The target is the ribonuclease P protein component from Cryptobacteroides, and the binder is a 72-residue minibinder.

Target sequence: MDSRLSKTFTKRERLCGKGAISRLLSKGLSGYAGCIRFTCMPDNGDVCDRILVSVPKKLFRRAVKRNLLKRRIRESFRLQKHCLGDAACSDIMFVYNSKEVKSFNEVYQSIGKALETIRGAGRKSIPDRCSDNCPDAGGTSGDRESD

Starting binder sequence: QSYLVPMYERFQSELEQLVQQGKHDEARRLYQYLEDNRDYFEEAYGVKDEDDYEKIDILIDAMEDYLEVHIN

Folding the sequences together gives this model.
């Protein structure tokens, strides 16, 4: 069964082992997409993609907001992971990269762009589904939206 | 180089070891100790590098996920 075709998010899809995280941090390839910075190691040797989600405490001191943003990132991945197609499974870290609490739609679009970039590194035949209902990703240049 | 990142990496190893040994309450207490004291440790050990702050966040978030996967 292909975990990318399921709209679930299981415990096996959580990247939490010390060794795999160390490899990802030292050897992973990074990029930016909207309010998300991502790091990816393709071909993780597992039966599914595994993701680690982080929201910097320096940006959000209160756990309530960090947990909200983590849930938005995980939900966004759950709904769009099929966009990775049939490439070898990847270990992916998503780090929230904005001083503002972005809406679910903005997080969704950012994760979609990240997945499109990850897919593009290894495949050509996958439709660009992640951009189907994307608004413009204004404010992705690293500037704060104001506050 | 921040000394705090290697310290958290060692705690990550210890937490995984506690879980593997079935010491679930001890693993939860270790995680809570690290989370409750992270501001103090970051200030006391003078973490200045944004990459080091990010690594500490990542390690703590990974430990939370490890507990969720293996004992919840």
């Amino acid at each position: 069964m292909d975990s990318r075709l399921s709209k679930t998010f299981t415990k096996r899809e959580r990247l939490c082992g010390k060794g795999a995280i160390s490899r990802l941090l030292s050897k992973g390839l990074s990029g930016y997409a909207g309010c998300i910075r991502f790091t990816c190691m393709p071909d993780n040797g597992d039966v599914c993609d595994r993701i680690l989600v982080s929201v910097p405490k320096k940006l959000f001191r209160r756990a309530v907001k960090r947990n909200l943003l983590k849930r938005r990132i995980r939900e966004s991945f759950r709904l769009q992971k099929h966009c990775l197609g049939d490439a070898a499974c990847s270990d992916i870290m998503f780090v929230y990269n904005s001083k503002e609490v972005k809406s679910f739609n903005e997080v969704y679009q950012s994760i979609g762009k990240a997945l499109e970039t990850i897919r593009g590194a290894g495949r050509k035949s996958i439709p660009d589904r992640c951009s189907d209902n994307c608004p413009d990703a204004g404010g992705t240049s690293g500037d704060r939206e104001s506050d | 180089q921040s000394y705090l990142v290697p310290m958290y990496e060692r705690f990550q190893s210890e937490l995984e070891q506690l879980v593997q040994q079935g010491k679930h309450d001890e693993a939860r207490r270790l995680y809570q100790y690290l989370e409750d004291n992270r501001d103090y440790f970051e200030e006391a050990y003078g973490v200045k590098d944004e990459d080091d702050y990010e690594k500490i966040d990542i390690l703590i978030d990974a430990m939370e996920d490890y507990l969720e996967v293996h004992i919840n």

Both the interfaces and their effects on binding are computer predictions, made by scoring modelled complexes; nothing here was measured.

The first mutant carries two changes, Glu9Asp on helix 1 and Asp57Ala on helix 3, and it scores below the parent sequence, which stays as it was. In the parent, the Asp57 side chain hydrogen-bonds to the backbone of target Lys57 and packs against target Pro56. Alanine keeps only faint contact with target Ser54 and Pro56. Asp9 does gain a salt bridge with target Lys18, but this does not make up the difference. The likely reason is the lost polar side chain at 57, though the two changes were not separated.

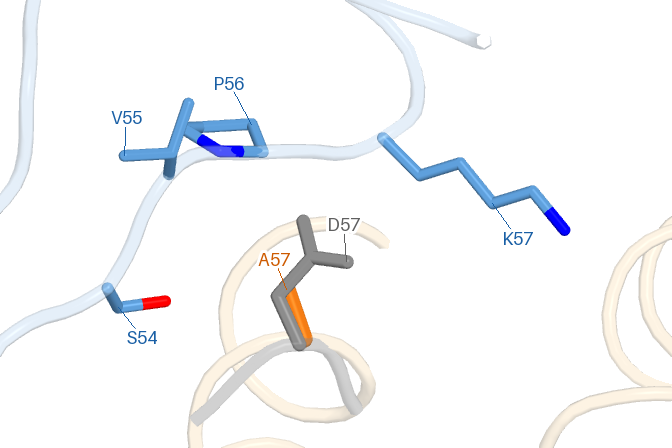
Asp57Ala on the binder, with target residues Ser54, Val55, Pro56 and Lys57; the old side chain is gray, the new one orange and the target blue. The close-ups each come from a single predicted structure, whose polar contacts are dashed; the description keeps to bonds found in a majority of the models.

The next mutant combines Asp39Glu on helix 2 with Val69Phe near the end of helix 3. The pair is predicted to be strongly damaging, so neither change is kept. Glu39 retains the salt bridge that Asp39 makes with target Arg61, so that contact offers no explanation. Val69 packs on target Lys11, Arg14 and Cys16; Phe69 packs on Arg14 and Arg74 instead, and the whole binder shifts on the target. A plausible reading is that the larger phenylalanine does not fit where valine sat.

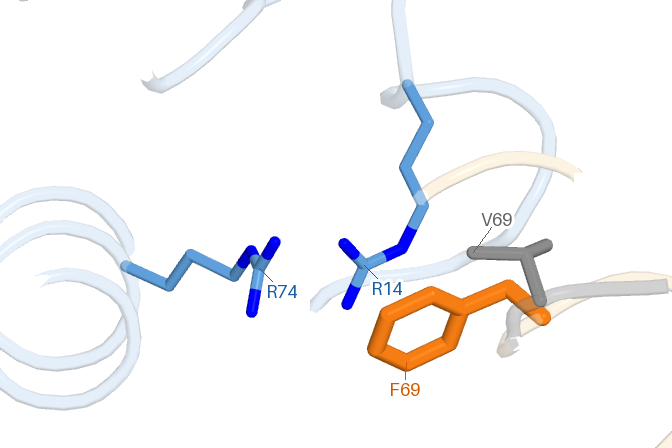
Val69Phe on the binder, with target residues Arg14 and Arg74.

Gln12Asn on helix 1 and Val69Glu on helix 3 come together in another mutant, and its predicted affinity falls far below that of the parent sequence, which again stands. Gln12 packs on target Lys18, whereas the shorter Asn12 only grazes target Ile21. Glu69 still packs on Arg14 but loses Lys11 and Cys16, and the binder's Asn72 no longer makes its backbone hydrogen bond to Lys11. Putting a charge where a greasy side chain met Cys16 may be the main cost, but Gln12Asn could share the blame.

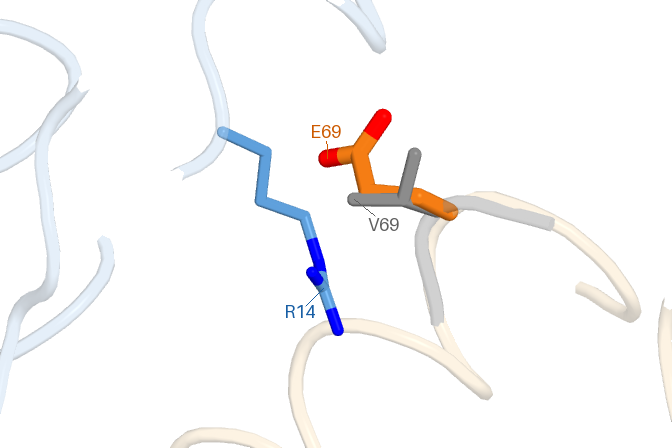
Val69Glu on the binder, with target residue Arg14.

Gln12Phe and Glu50Asp, on helices 1 and 3, make a mutant that scores about level with the parent sequence; neither is carried forward. Phe12 packs on target Lys18 as glutamine did and adds Ile21. Asp50 keeps the salt bridge with target Lys58 but not the packing against it. Ser13 loses its contact with Lys18 while Glu9 gains one. The near-tie probably reflects the fact that the main contacts survive: a larger side chain still covers Lys18, and an acid still faces Lys58.

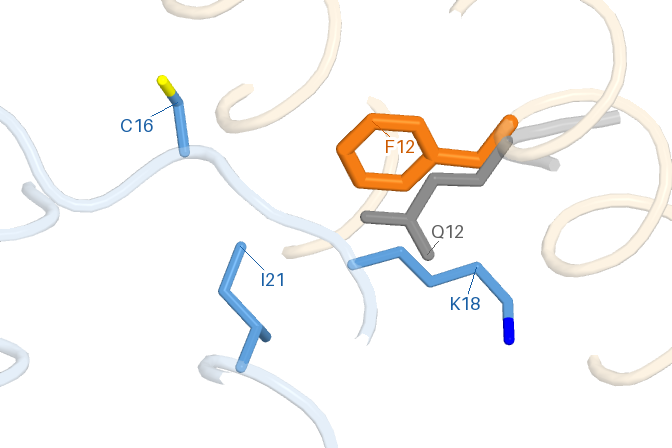
Gln12Phe on the binder, with target residues Cys16, Lys18 and Ile21.

With Glu54Tyr and Asp57Phe, two acids on helix 3 become aromatic, and the modelled interaction gets weaker. The parent sequence is retained. Glu54 forms a salt bridge with target Arg37; Tyr54 packs on Arg37, Met93 and Val95 instead. Phe57 packs on target Ser54, Pro56 and Val95 but gives up the side-chain hydrogen bond to the backbone of Lys57. The mutant therefore has more packing yet a lower score, perhaps because it has lost negative charge beside a basic surface.

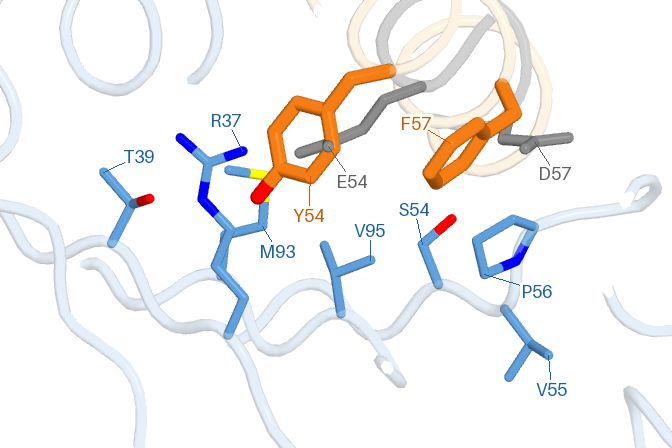
Glu54Tyr and Asp57Phe on the binder, with target residues Arg37, Thr39, Ser54, Val55, Pro56, Met93 and Val95.

Asp51Glu and Asp65Asn, both on helix 3, are predicted to be advantageous as a pair, and both become part of the parent sequence. Residue 51 has no steady contact with the target before or after. Asp65 makes salt bridges with target Arg14 and Arg74. Asn65 gives these up, but its side chain hydrogen-bonds to Arg14 and to the backbones of Leu15 and Ile51, and it also packs on Arg14 and Leu15. Asparagine can both donate and accept hydrogen bonds, which may suit this mixed polar spot better than a pure acid. Elsewhere, Glu16 gains a salt bridge with Lys18.

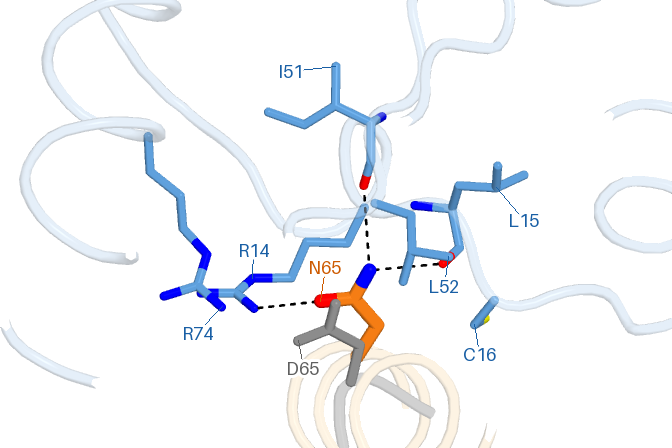
Asp65Asn on the binder, with target residues Arg14, Leu15, Cys16, Ile51, Leu52 and Arg74.

Against this new parent, Glu50Asn and Glu64Pro on helix 3 are tolerated together: the score hardly moves, and the parent sequence is kept. Asn50 replaces the salt bridge with target Lys58 by a hydrogen bond. Pro64 loses the salt bridges that Glu64 makes with target Lys70 and Arg74. Two contacts appear elsewhere, from Glu42 to Lys57 and from Asp61 to the backbone of Val55, and these may offset the losses.

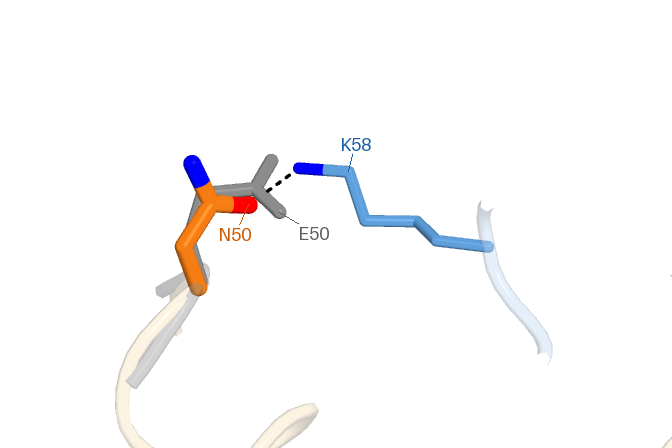
Glu50Asn on the binder, with target residue Lys58.

The mutant with Asn65Gln and Val69Glu on helix 3 scores far below the parent sequence, so both changes are dropped. Gln65 still hydrogen-bonds to the backbone of target Ile51, but loses its bonds to Arg14 and Leu15. Glu69 barely reaches Lys11 and Arg14 and no longer packs on Cys16. The longer amide and the charge at a greasy position could each contribute; this mutant cannot tell them apart.

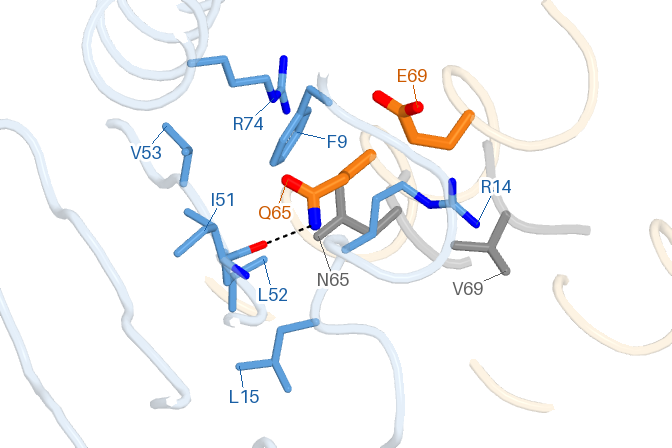
Asn65Gln and Val69Glu on the binder, with target residues Phe9, Arg14, Leu15, Ile51, Leu52, Val53 and Arg74.

Asn65Val and Tyr66Ile, neighbors on helix 3, together cause a large drop in predicted affinity, and the parent sequence does not change. Val65 packs on target Arg14 and Cys16 but cannot form any of asparagine's side-chain hydrogen bonds. Ile66 still packs on Cys16, as Tyr66 does. The lost polar group at 65 is the more visible deficit, although the loss of the aromatic ring may also matter.

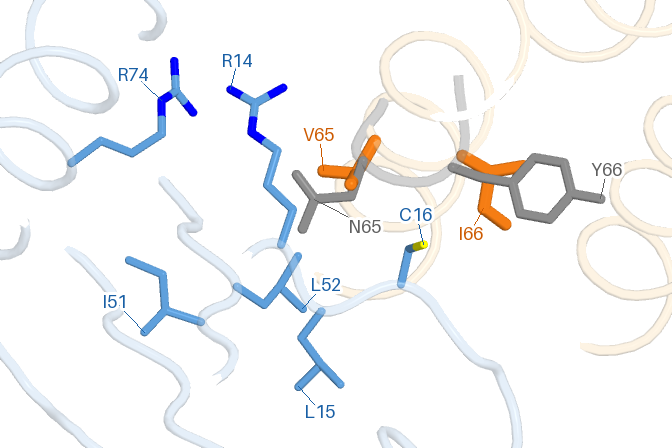
Asn65Val and Tyr66Ile on the binder, with target residues Arg14, Leu15, Cys16, Ile51, Leu52 and Arg74.

Pro6Asn on helix 1 and Tyr53Glu on helix 3 give a mutant that scores above the parent sequence, and both changes are carried forward. The contacts do not explain the gain. Residue 6 touches nothing on the target in either version, and Glu53 only comes near target Lys58. Two existing contacts are even lost, Asp57 with Pro56 and Glu64 with Arg74. An extra negative charge near a lysine may help, but that is a tentative reading.

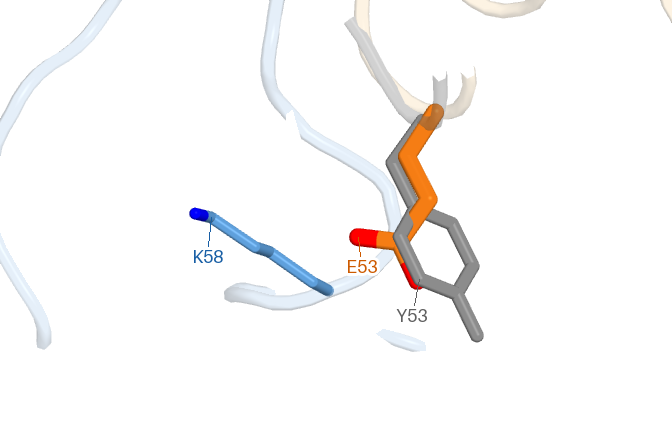
Tyr53Glu on the binder, with target residue Lys58.

When Glu53Gln is paired with Glu64Leu, also on helix 3, the mutant is predicted to bind less well, and the parent sequence holds. Gln53 sits as loosely beside target Lys58 as Glu53 did, but without the charge. Leu64 loses the salt bridge with target Lys70 and only skims Arg74. The backbone hydrogen bond from Asn72 to Lys11 also disappears. Removing two acids near basic residues is a reasonable explanation for the pair.

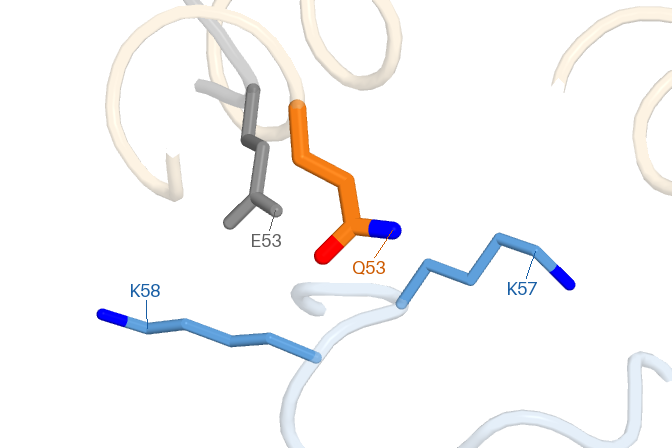
Glu53Gln on the binder, with target residues Lys57 and Lys58.

Glu54Asp and Glu68Arg, both on helix 3, are predicted to be severely damaging in combination, and neither is adopted. Asp54 keeps the salt bridge with target Arg37 and adds one with Lys58, so its own contacts do not account for the fall. Glu68 packs on target Arg14; Arg68 does too, but now sets one positive charge against another. That repulsion is the likelier cause, though it was not tested alone.

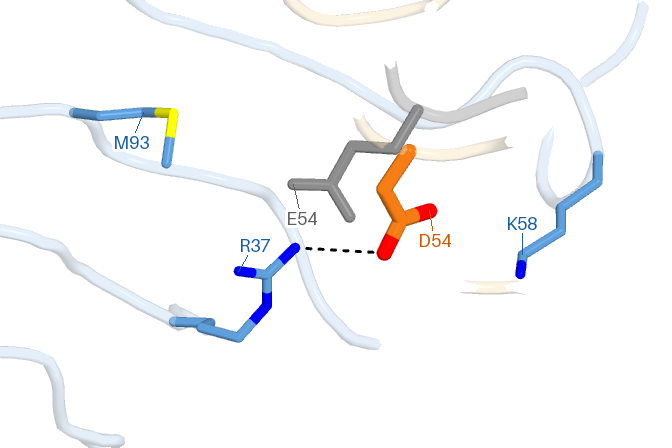
Glu54Asp on the binder, with target residues Arg37, Lys58 and Met93.

The modelled interaction becomes much weaker with Ile58Ala and Asp61Asn on helix 3, and the parent sequence remains. Ile58 packs on target Leu25 and Met93, while the smaller Ala58 reaches only Leu25. Asp61 contacts Ser54 and forms a salt bridge with Lys70; Asn61 keeps just a hydrogen bond to Lys70. Lost greasy bulk and lost charge are both plausible causes, and their shares are unknown.

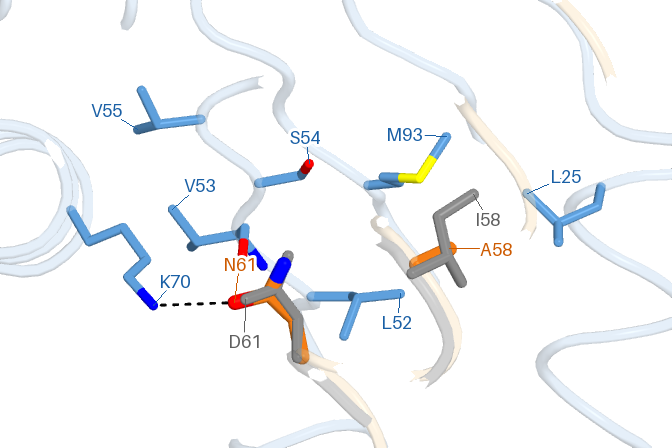
Ile58Ala and Asp61Asn on the binder, with target residues Leu25, Leu52, Val53, Ser54, Val55, Lys70 and Met93.

Asp39Tyr on helix 2 and Tyr66Ser on helix 3 form a mutant that falls far below the parent sequence, which is left as it was. Asp39 makes salt bridges with target Lys57 and Arg61. Tyr39 packs on Lys57 and hydrogen-bonds to the backbone of Arg61, but carries no charge. Ser66 is nearly out of contact with Cys16, where Tyr66 packs. The missing acid and the missing aromatic bulk may both count.

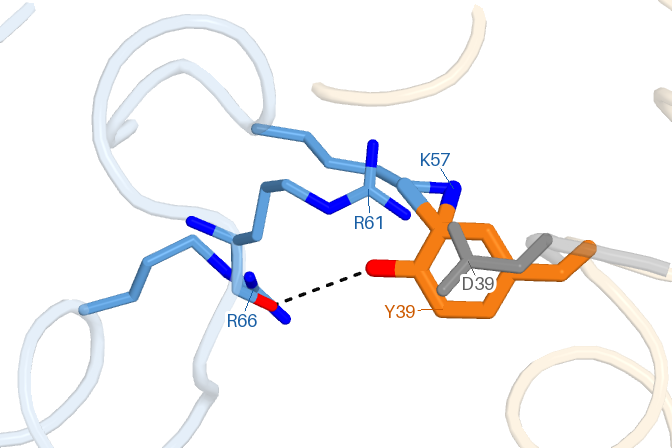
Asp39Tyr on the binder, with target residues Lys57, Arg61 and Arg66.

Glu16Gly on helix 1 with Arg38Phe on helix 2 leaves predicted affinity essentially unchanged, and the parent sequence is kept. Gly16 loses the salt bridge with target Lys18. Phe38 still packs on target Lys57, as Arg38 did. Glu35 gains a salt bridge with Lys57 and Glu64 one with Arg74, which may balance the contacts lost.

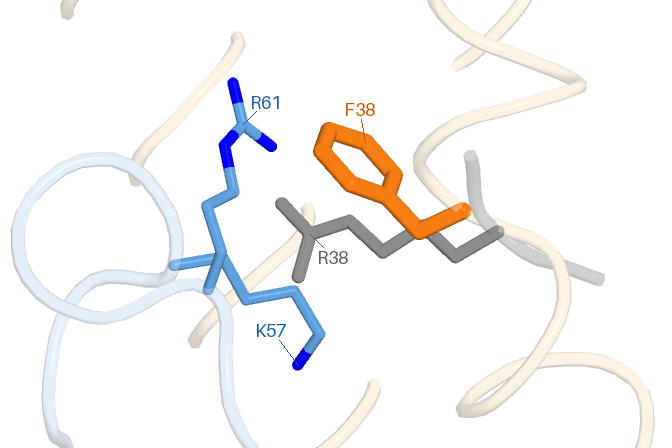
Arg38Phe on the binder, with target residues Lys57 and Arg61.

Asp39Tyr returns, now with Asp61Leu on helix 3, and the mutant scores far below the parent sequence, so neither change is taken up. The model finds no reliable placement for this binder, so its contacts cannot be interpreted. What is certain is that two acids are gone, one that faced target Lys57 and Arg61 and one that faced Ser54 and Lys70.

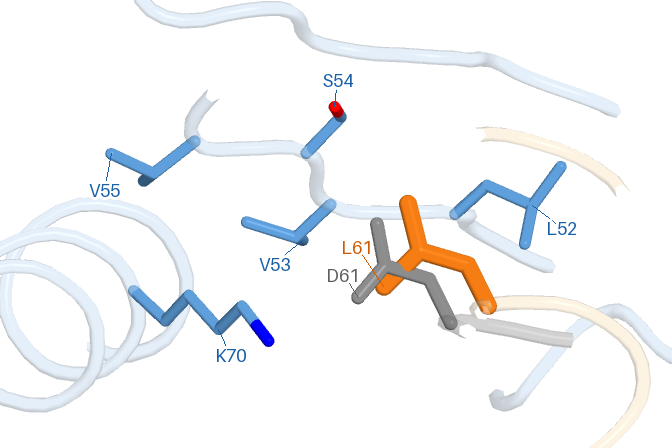
Asp61Leu on the binder, with target residues Leu52, Val53, Ser54, Val55 and Lys70.

The best design overall is therefore the start plus Asp51Glu, Asp65Asn, Pro6Asn and Tyr53Glu, and it is predicted to bind better than the start.

Final binder sequence: QSYLVNMYERFQSELEQLVQQGKHDEARRLYQYLEDNRDYFEEAYGVKDEEDEEKIDILIDAMENYLEVHIN

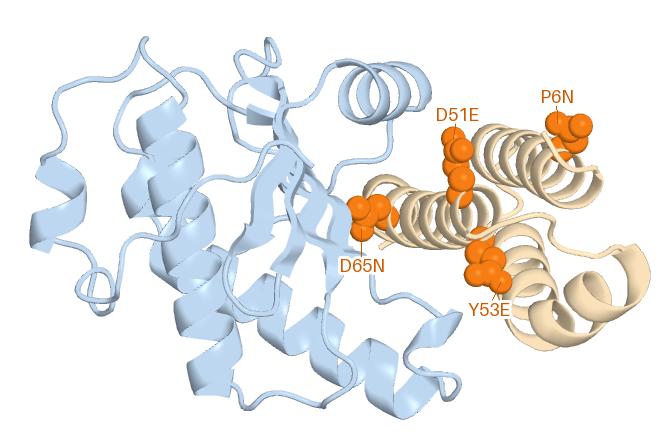
The whole final complex, with the target in pale blue, the binder in pale orange and the side chains that differ from the start as orange spheres.

This target presents a surface rich in lysine and arginine with small greasy patches, and the predictions favor a binder that answers both. Helix 3 carries most of the interface. Acids are favored at 39, 54, 57 and 61, facing Arg61, Arg37, the Lys57 backbone, and Ser54 with Lys70, although every replacement there was tested alongside another change. Position 65 favors asparagine: the aspartate, glutamine and valine versions all scored lower, each with a partner change. Greasy side chains seem to belong at 58 and 69, with valine preferred at 69 over both phenylalanine and glutamate, and tyrosine seems to suit 66, beside Cys16.

Other positions look more forgiving. Position 50 accepts aspartate or asparagine, 12 accepts phenylalanine, and 16 and 38 accept glycine and phenylalanine together. Position 64 is unclear, since proline was tolerated in one pair and leucine was not in another. The things to avoid are a positive charge at 68 beside Arg14, a charge at 69, and trading the acids of helix 3 for greasy or aromatic side chains, even where these add packing.